Scientist: How can a small protein grip a helical surface where greasy side chains lie among polar ones that are costly to strip of water? Our target, a GNAT family acetyltransferase from Gammaproteobacteria, poses that problem to a 69-residue minibinder.

The target is: MSRTTIITDWRTHKTDLSNIRTRVFIEEQAVPEADEWDEYDSDAIHFLVQESNVNAIGCARLLTESNPQGGYLYHIGRVAVLREFRAQGIGHQLMLFIINYCLSTAPDRKIYLHAQTTRRSFYEQLGFCARGSEFMDAGIPHITMWFEAGELQNG

The starting binder is: SLEDFEELIRLAQQGSYEEALEYLERLAEEGGNPVYEFLRRRLAQATSPEERAEVFELVAIAYQVEAQQ

The predicted pose of the binder on its target:
């Protein structure tokens, strides 16, 4: 069975994207429906992981946000893999795809996410580093993490 | 370019990692896609077969990203 990650949008894949997010965040994690759906999906870049180009099994969202220090930031969120497909490296592959997209598209934009603290090590293995304090979101502790492994350290 | 990523994939499949590193060095020096410097750094730091396989995985992913742009 082949697995592919595709770059897509809300208009094209709303049914698949919303189904995955409902199953993972609303049903499994008990995220309130009003907190899961926001105004940003229609204009965001979305990623969908498909098995055999038919079955949608994972997703993520990428926002471009204004940077208070000038320019723009990339904000990765809504990262989900259906439960039956976990522990197969799919989330890792999806994140690598998104990181490559960000680097190739806008190399000067910093990349960040709000990680549930229980997922911190997953993102650390991908080159993200935690900055700042924990905060609560929907009753779950989170921490802001920034991608730093792709930056040159020979400054 | 897609052709550059295809050549990198071919070299990795042949186990020609030193040649792949030299190719990445030339691509990174030419500029353009910052992914080349990211890949070059990762391959230069890889010291085990497992680490090298990870870099090849990144090359294949970069190919797939490029193909969709």
């Amino acid at each position: 069975m082949s697995r592919t990650t595709i770059i897509t949008d809300w208009r094209t894949h709303k049914t698949d994207l919303s189904n995955i997010r409902t199953r993972v965040f609303i049903e499994e994690q008990a995220v309130p429906e009003a907190d899961e759906w926001d105004e940003y999906d229609s204009d965001a870049i979305h990623f969908l992981v498909q098995e055999s180009n038919v079955n949608a099994i994972g997703c993520a969202r990428l926002l471009t946000e204004s940077n208070p220090q000038g320019g723009y930031l990339y904000h990765i969120g809504r990262v989900a893999v259906l439960r039956e497909f976990r522990a197969q490296g799919i989330g890792h592959q999806l994140m690598l795809f998104i990181i490559n997209y960000c680097l190739s598209t806008a190399p000067d934009r910093k990349i960040y996410l709000h990680a549930q603290t229980t997922r911190r090590s997953f993102y650390e293995q991908l080159g993200f580093c935690a900055r700042g304090s924990e905060f609560m979101d929907a009753g779950i502790p989170h921490i802001t993490m920034w991608f730093e492994a792709g930056e040159l350290q020979n400054g | 370019s897609l052709e550059d990523f295809e050549e990198l994939i071919r070299l990795a499949q042949q186990g020609s990692y030193e040649e792949a590193l030299e190719y990445l060095e030339r691509l990174a020096e030419e500029g353009g896609n910052p992914v080349y410097e990211f890949l070059r750094r990762r391959l230069a730091q890889a010291t085990s077969p497992e680490e090298r396989a990870e870099v090849f995985e990144l090359v294949a992913i970069a190919y797939q990203v490029e193909a969709q742009q």

Colleague: The binder meets it mainly through its third and fourth helices. All structures and binding changes here are computational predictions, not measurements. Each mutant is compared with its parent, the best design so far.

Scientist: How would Val65 to Ile, in helix 4, change the binder's engagement with the target?

Colleague: It strengthens predicted engagement, and this mutant becomes the parent. Valine lies against the target's Phe97, Asn100 and Tyr101; isoleucine, one carbon larger, meets Tyr101, Ser104 and Thr105. The binder shifts, losing some contacts, while its Asn33 gains a hydrogen bond to the target's Leu103 backbone. The benefit may therefore extend beyond local packing.

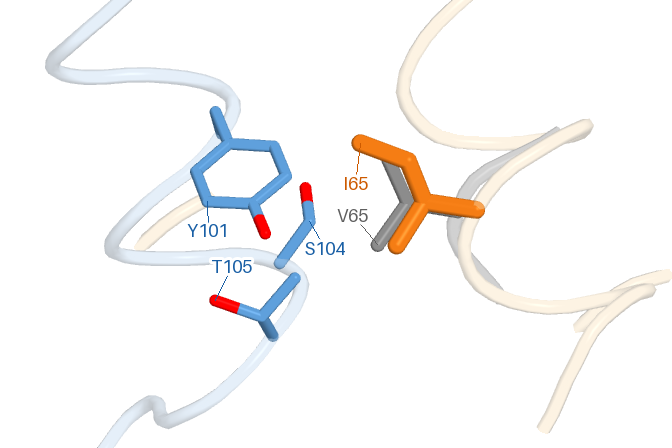
Val65 to Ile, with the old binder overlaid on the new pose, the old side chain gray, the new orange, and target Tyr101, Ser104 and Thr105 blue. Throughout, dashed lines are the polar contacts of just the one model drawn; a bond that most other predictions lack is treated as absent in the text.

Scientist: After Arg41 to Tyr and Ile65 to Tyr, does binding go down?

Colleague: Yes, predicted binding falls sharply, and no reliable pose emerges. In the parent, Arg41 on helix 3 hydrogen-bonds to the target's Leu152 backbone. Losing that bond or crowding Ile65's site with a ring could be responsible.

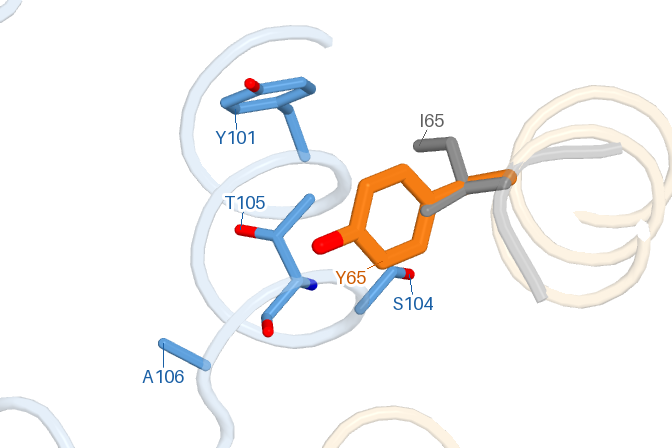
Ile65 to Tyr, overlaid on the parent's pose beside target Tyr101, Ser104 and Thr105.

Scientist: Do Phe38 to Met and Ile65 to Met hurt or help?

Colleague: They hurt badly in the prediction, leaving the binder's placement uncertain. Phe38, on helix 3, normally rests against the target's Leu96, Ile99, Asn100 and Leu103. Flexible methionines may be poor substitutes for a flat ring and a branched chain, though neither can be blamed alone.

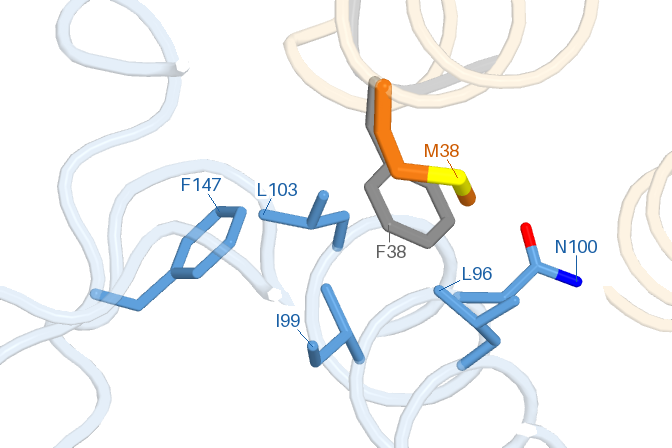
Phe38 to Met, overlaid on the parent's pose among target Leu96, Ile99, Asn100 and Leu103.

Scientist: How would Phe38 to Tyr alone change engagement?

Colleague: It greatly weakens modelled engagement. Of the ring's target partners, only Leu103 remains, and the binder shifts, losing its Asn33 hydrogen bond. The added hydroxyl probably fits poorly in this largely nonpolar patch.

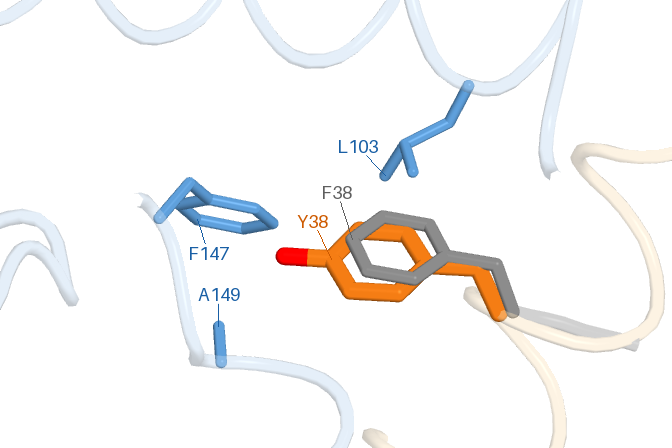
Phe38 to Tyr near target Leu103, Phe147 and Ala149, with the old binder overlaid on the new pose.

Scientist: Does binding drop after Pro34 to Leu and Arg40 to Thr, both in helix 3?

Colleague: Yes, it is predicted to drop. Leu34 keeps the target's Leu103 but trades Pro107 for Ala149, and the binder's Asn33 hydrogen bond disappears. Position 40 has no lasting contact either way. Proline's rigidity may help position the adjoining loop, but the mutations aren't separated.

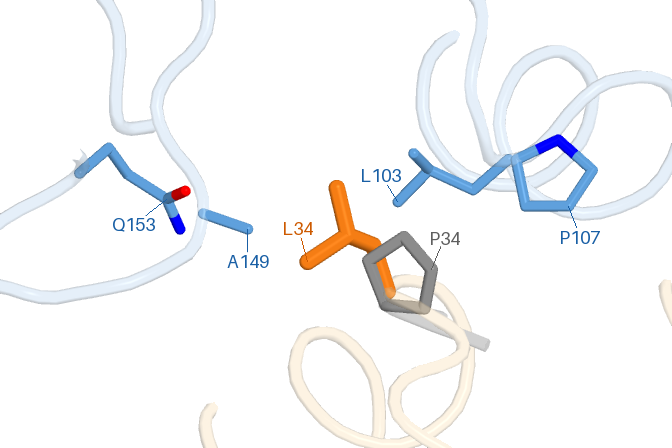
Pro34 to Leu beside target Leu103, Pro107 and Ala149.

Scientist: Say whether Ala44 to Lys with Glu54 to Phe hurts or helps.

Colleague: The pair helps predicted binding, and both are carried forward. On helix 4, Glu54's hydrogen bond to the target's Gln93 gives way to a ring lying against Gln93 and Leu96. Covering that leucine plausibly pays more than an exposed polar bond. Position 44 makes no stable contact, though it could contribute indirectly.

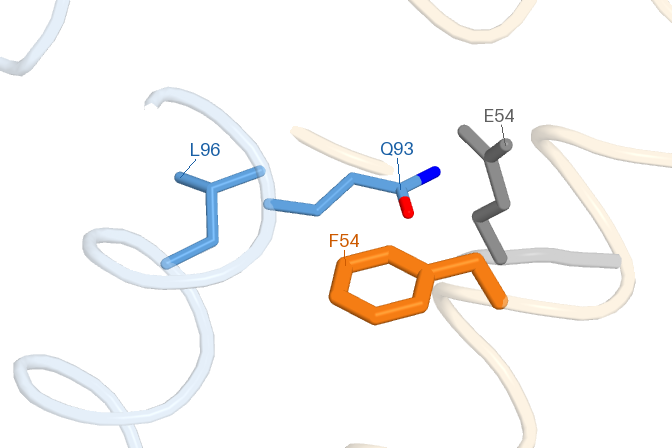
Glu54 to Phe beside target Gln93 and Leu96.

Scientist: What happens to engagement with Ser16 to Arg, Glu37 to Arg, Arg42 to Leu and Ile61 to His?

Colleague: Computed engagement strengthens, making this the parent. The contacts don't explain much: Arg16 and Arg37 have no steady partners, while Leu42 and His61 meet the target's Leu96 and Phe97 respectively, as their predecessors do. Leucine may suit a greasy neighbour better than charged arginine, but no single mutation can take the credit.

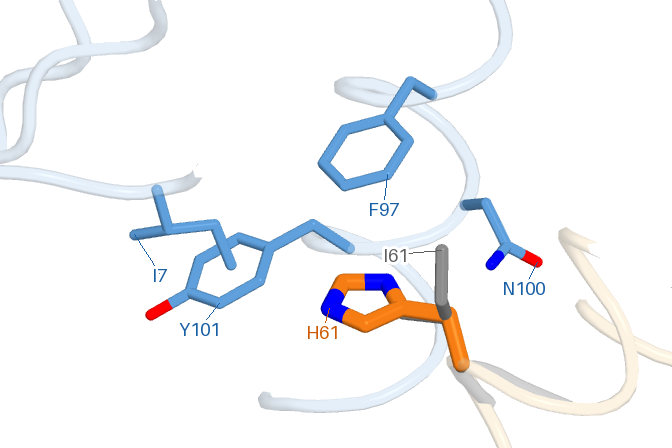
Ile61 to His among target Ile7, Phe97, Asn100 and Tyr101.

Scientist: After Pro34 to Ile, Arg37 to Tyr, Arg41 to Leu and Leu58 to Met, is binding lower?

Colleague: Yes, the model puts it lower. Ile34 adds the target's Ala149 and Leu152, and Tyr37 reaches Leu152 and Gln153, but Met58, on helix 4, lets go of Leu96. Giving up proline's rigidity or leucine's fit may outweigh the added contacts.

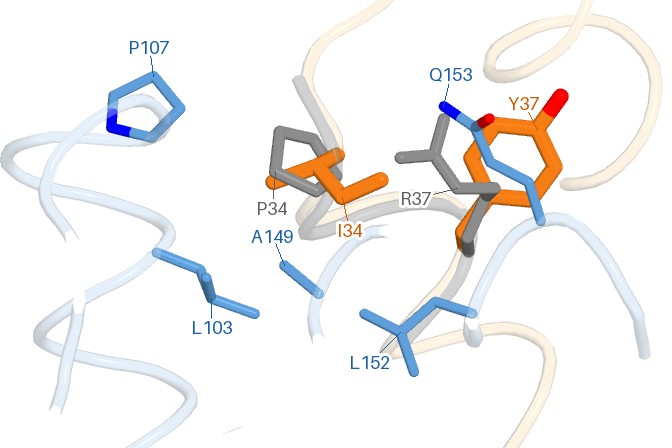
Pro34 to Ile and Arg37 to Tyr near target Leu103, Pro107, Ala149, Leu152 and Gln153.

Scientist: Does Leu42 to Phe, in helix 3, hurt or help?

Colleague: Neither: predicted binding is about the same, so leucine stays. The ring keeps the target's Leu96 and also reaches Leu126, suggesting there is room for bulk here but little reward.

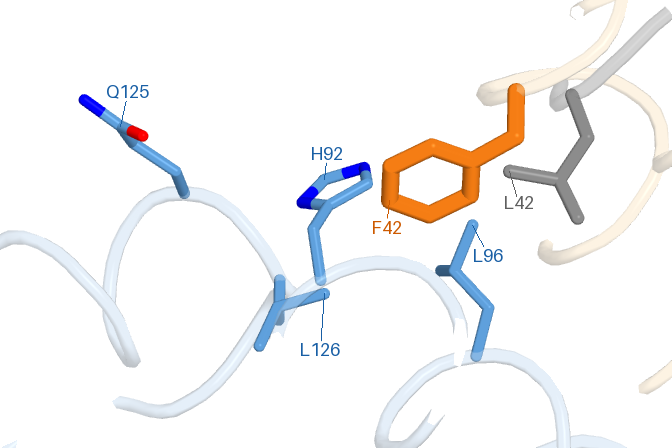
Leu42 to Phe beside target Leu96 and Leu126.

Scientist: How would Arg37 to Tyr with Arg41 to His alter engagement?

Colleague: Modelled engagement is essentially unchanged, and the parent stands. Arg41 only grazes the target's Gly155, whereas His41 rests on Leu152 and hydrogen-bonds to its backbone. Tyr37 brushes Gln153. This tail of the target may be too mobile to offer much grip.

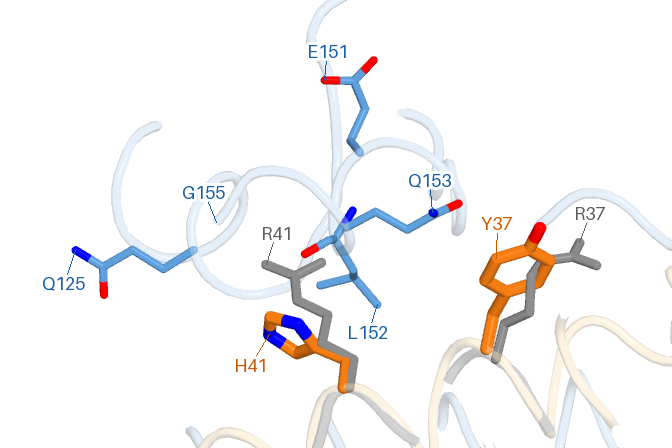
Arg41 to His and Arg37 to Tyr near target Leu152, Gln153 and Gly155.

Scientist: Does binding fall with Phe54 to Ile and Leu58 to Met?

Colleague: Yes, it falls steeply in the prediction. Ile54 keeps the target's Gln93 but loses Leu96. Met58 loses Phe97, although its backbone still hydrogen-bonds to the target's Asn100. Both changes thin the hydrophobic packing, which probably explains their joint cost.

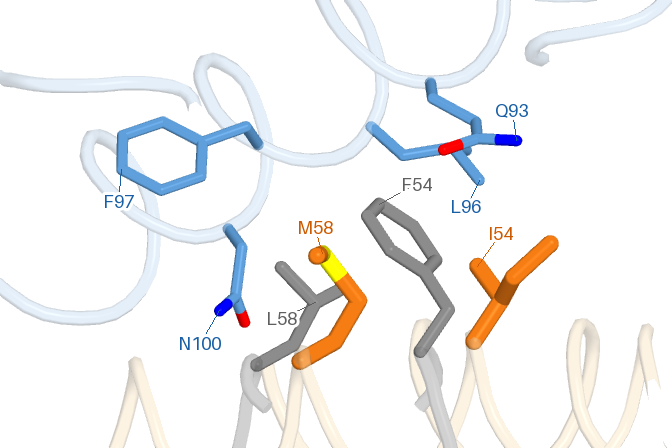
Leu58 to Met and Phe54 to Ile beside target Gln93, Leu96, Phe97 and Asn100.

Scientist: Say whether Arg40 to Lys with Ile65 to Leu helps or hurts.

Colleague: Neither, by prediction, so they aren't kept. Position 40 still lacks a steady partner, and Leu65 covers the same target residues as isoleucine. The binder's Gln69 gains a hydrogen bond to the target's Ser104 backbone without evident benefit.

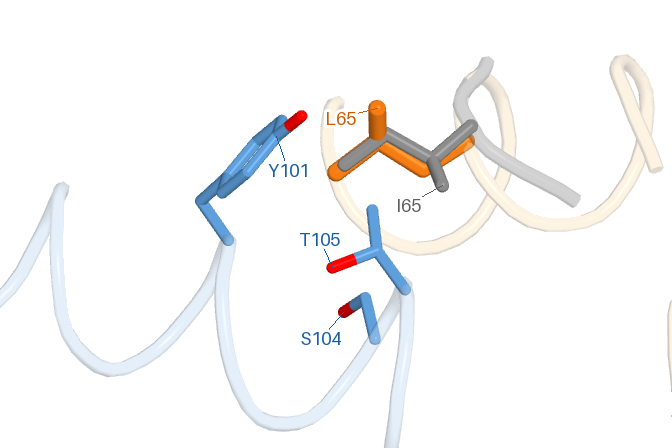
Ile65 to Leu beside target Tyr101, Ser104 and Thr105.

Scientist: How would engagement respond to Arg37 to Tyr and Phe38 to Trp?

Colleague: It is predicted to weaken greatly. Trp38 retains all of phenylalanine's partners and Tyr37 meets the target's Leu152, but the binder's Pro34 loses the target's Leu103. Since Tyr37 is tolerated alongside His41, the larger ring is the likelier culprit, perhaps disturbing nearby packing.

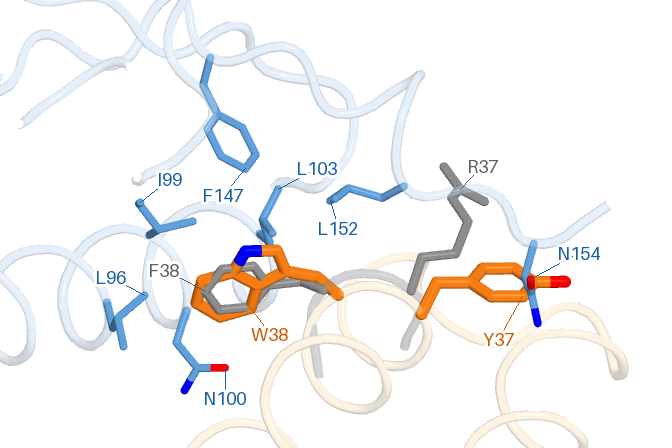
Phe38 to Trp and Arg37 to Tyr among target Leu96, Ile99, Leu103, Phe147 and Leu152.

Scientist: After Asn33 to Ser and Arg37 to Glu, does binding go down?

Colleague: No, computed binding stays about level, and the parent remains. Ser33, in the loop before helix 3, loses the hydrogen bond and only skims the target's Leu103 and Pro107. Glu37 scarcely reaches the target's Ala149, so charge at 37 seems to matter little.

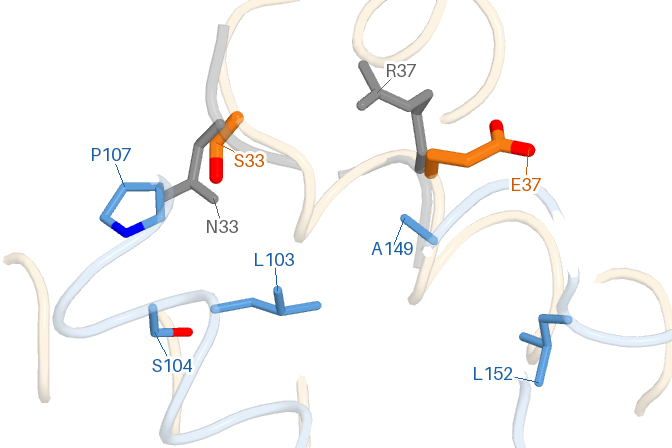
Asn33 to Ser and Arg37 to Glu near target Leu103, Pro107 and Ala149.

Scientist: Does Asn33 to Met hurt or help?

Colleague: It hurts predicted binding severely, with no trustworthy pose. Methionine cannot replace asparagine's bond to the target's Leu103 backbone, but Ser33 lacks that bond too. More likely, a long nonpolar chain is hard to accommodate here.

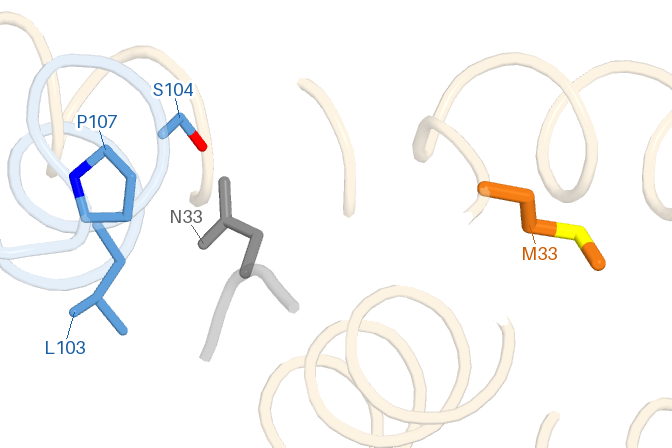
Asn33 to Met, overlaid on the parent's pose beside target Leu103, Ser104 and Pro107.

Scientist: How would Asn33 to Ser by itself change engagement?

Colleague: It leaves expected engagement much the same, so asparagine stays. The hydrogen bond goes again, while the binder's Arg41 settles against the target's Leu152. That bond appears dispensable when the replacement is small and polar.

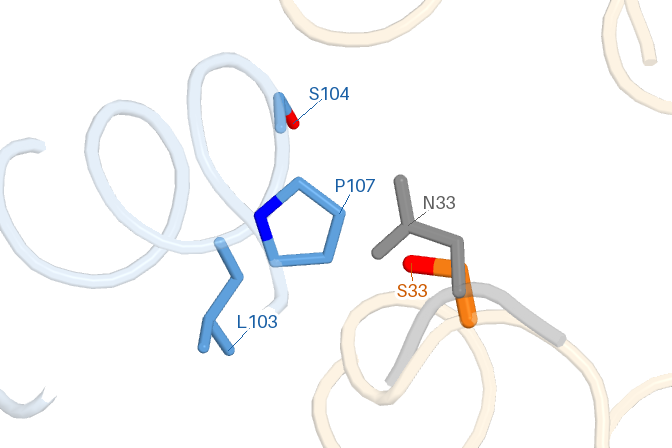
Asn33 to Ser beside target Leu103, Ser104 and Pro107.

Scientist: Does binding decline with Val35 to Ala, Phe38 to Pro, Lys44 to Arg and His61 to Phe?

Colleague: Yes, modelled binding declines drastically, and the binder cannot be placed reliably. Proline removes the Phe38 ring and may distort helix 3, while alanine shortens a side chain that meets the target's Leu103. The effects of the four mutations can't be untangled.

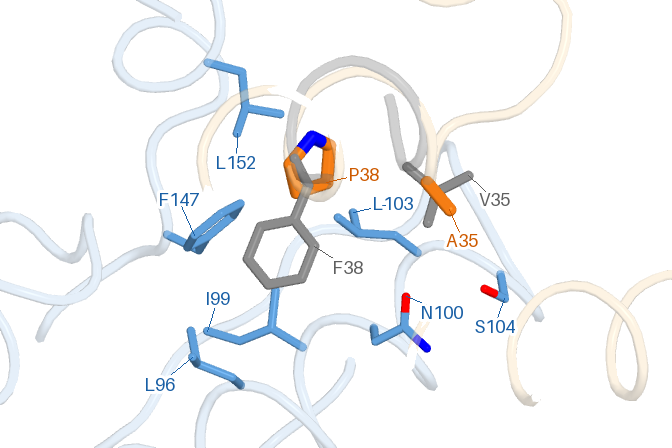
Phe38 to Pro and Val35 to Ala, overlaid on the parent's pose near target Leu96, Ile99, Leu103 and Phe147.

Scientist: Which design comes out best overall?

Colleague: The one combining Ser16 to Arg, Glu37 to Arg, Arg42 to Leu, Ala44 to Lys, Glu54 to Phe, Ile61 to His and Val65 to Ile. It is predicted to bind far better than the start, with a confidently modelled interface.

Its sequence is: SLEDFEELIRLAQQGRYEEALEYLERLAEEGGNPVYRFLRRLLKQATSPEERAFVFELVAHAYQIEAQQ

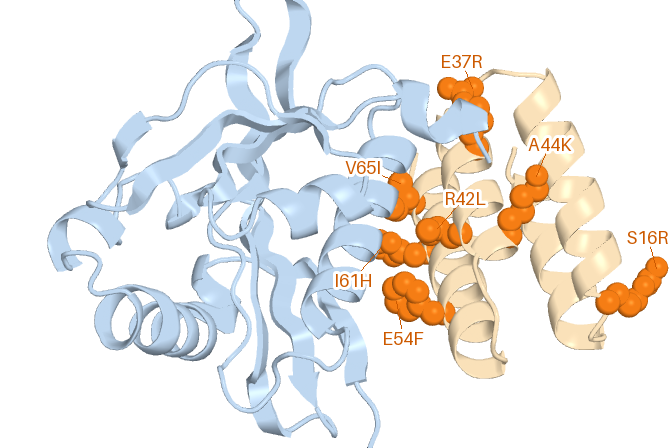
The final complex, with the target pale blue, the binder pale orange and side chains that differ from the start as orange spheres.

Scientist: What does this target want from a binder?

Colleague: The predictions favor well-fitted hydrophobic packing along its helix. The clearest case is the binder's Phe38, against target Leu96, Ile99, Asn100, Leu103 and Phe147. They also favor Phe54 with Leu58 over the target's Gln93, Leu96 and Phe97, and isoleucine or leucine at 65 against Tyr101, Ser104 and Thr105. Binder position 42 accepts leucine or phenylalanine, and His61 is accommodated beside target Phe97. Near target Leu103 and Pro107, the favored binders have Pro34, Val35 and a small polar residue at 33.

The clearest things to avoid are tyrosine at 38 and methionine at 33. Other replacements of Phe38, any tried at Pro34, Phe54 or Leu58, and tyrosine or methionine at 65 also fare poorly, though they appear only in combinations. Extra contacts with the target's tail bring no predicted gain, so fit against its helix deserves priority.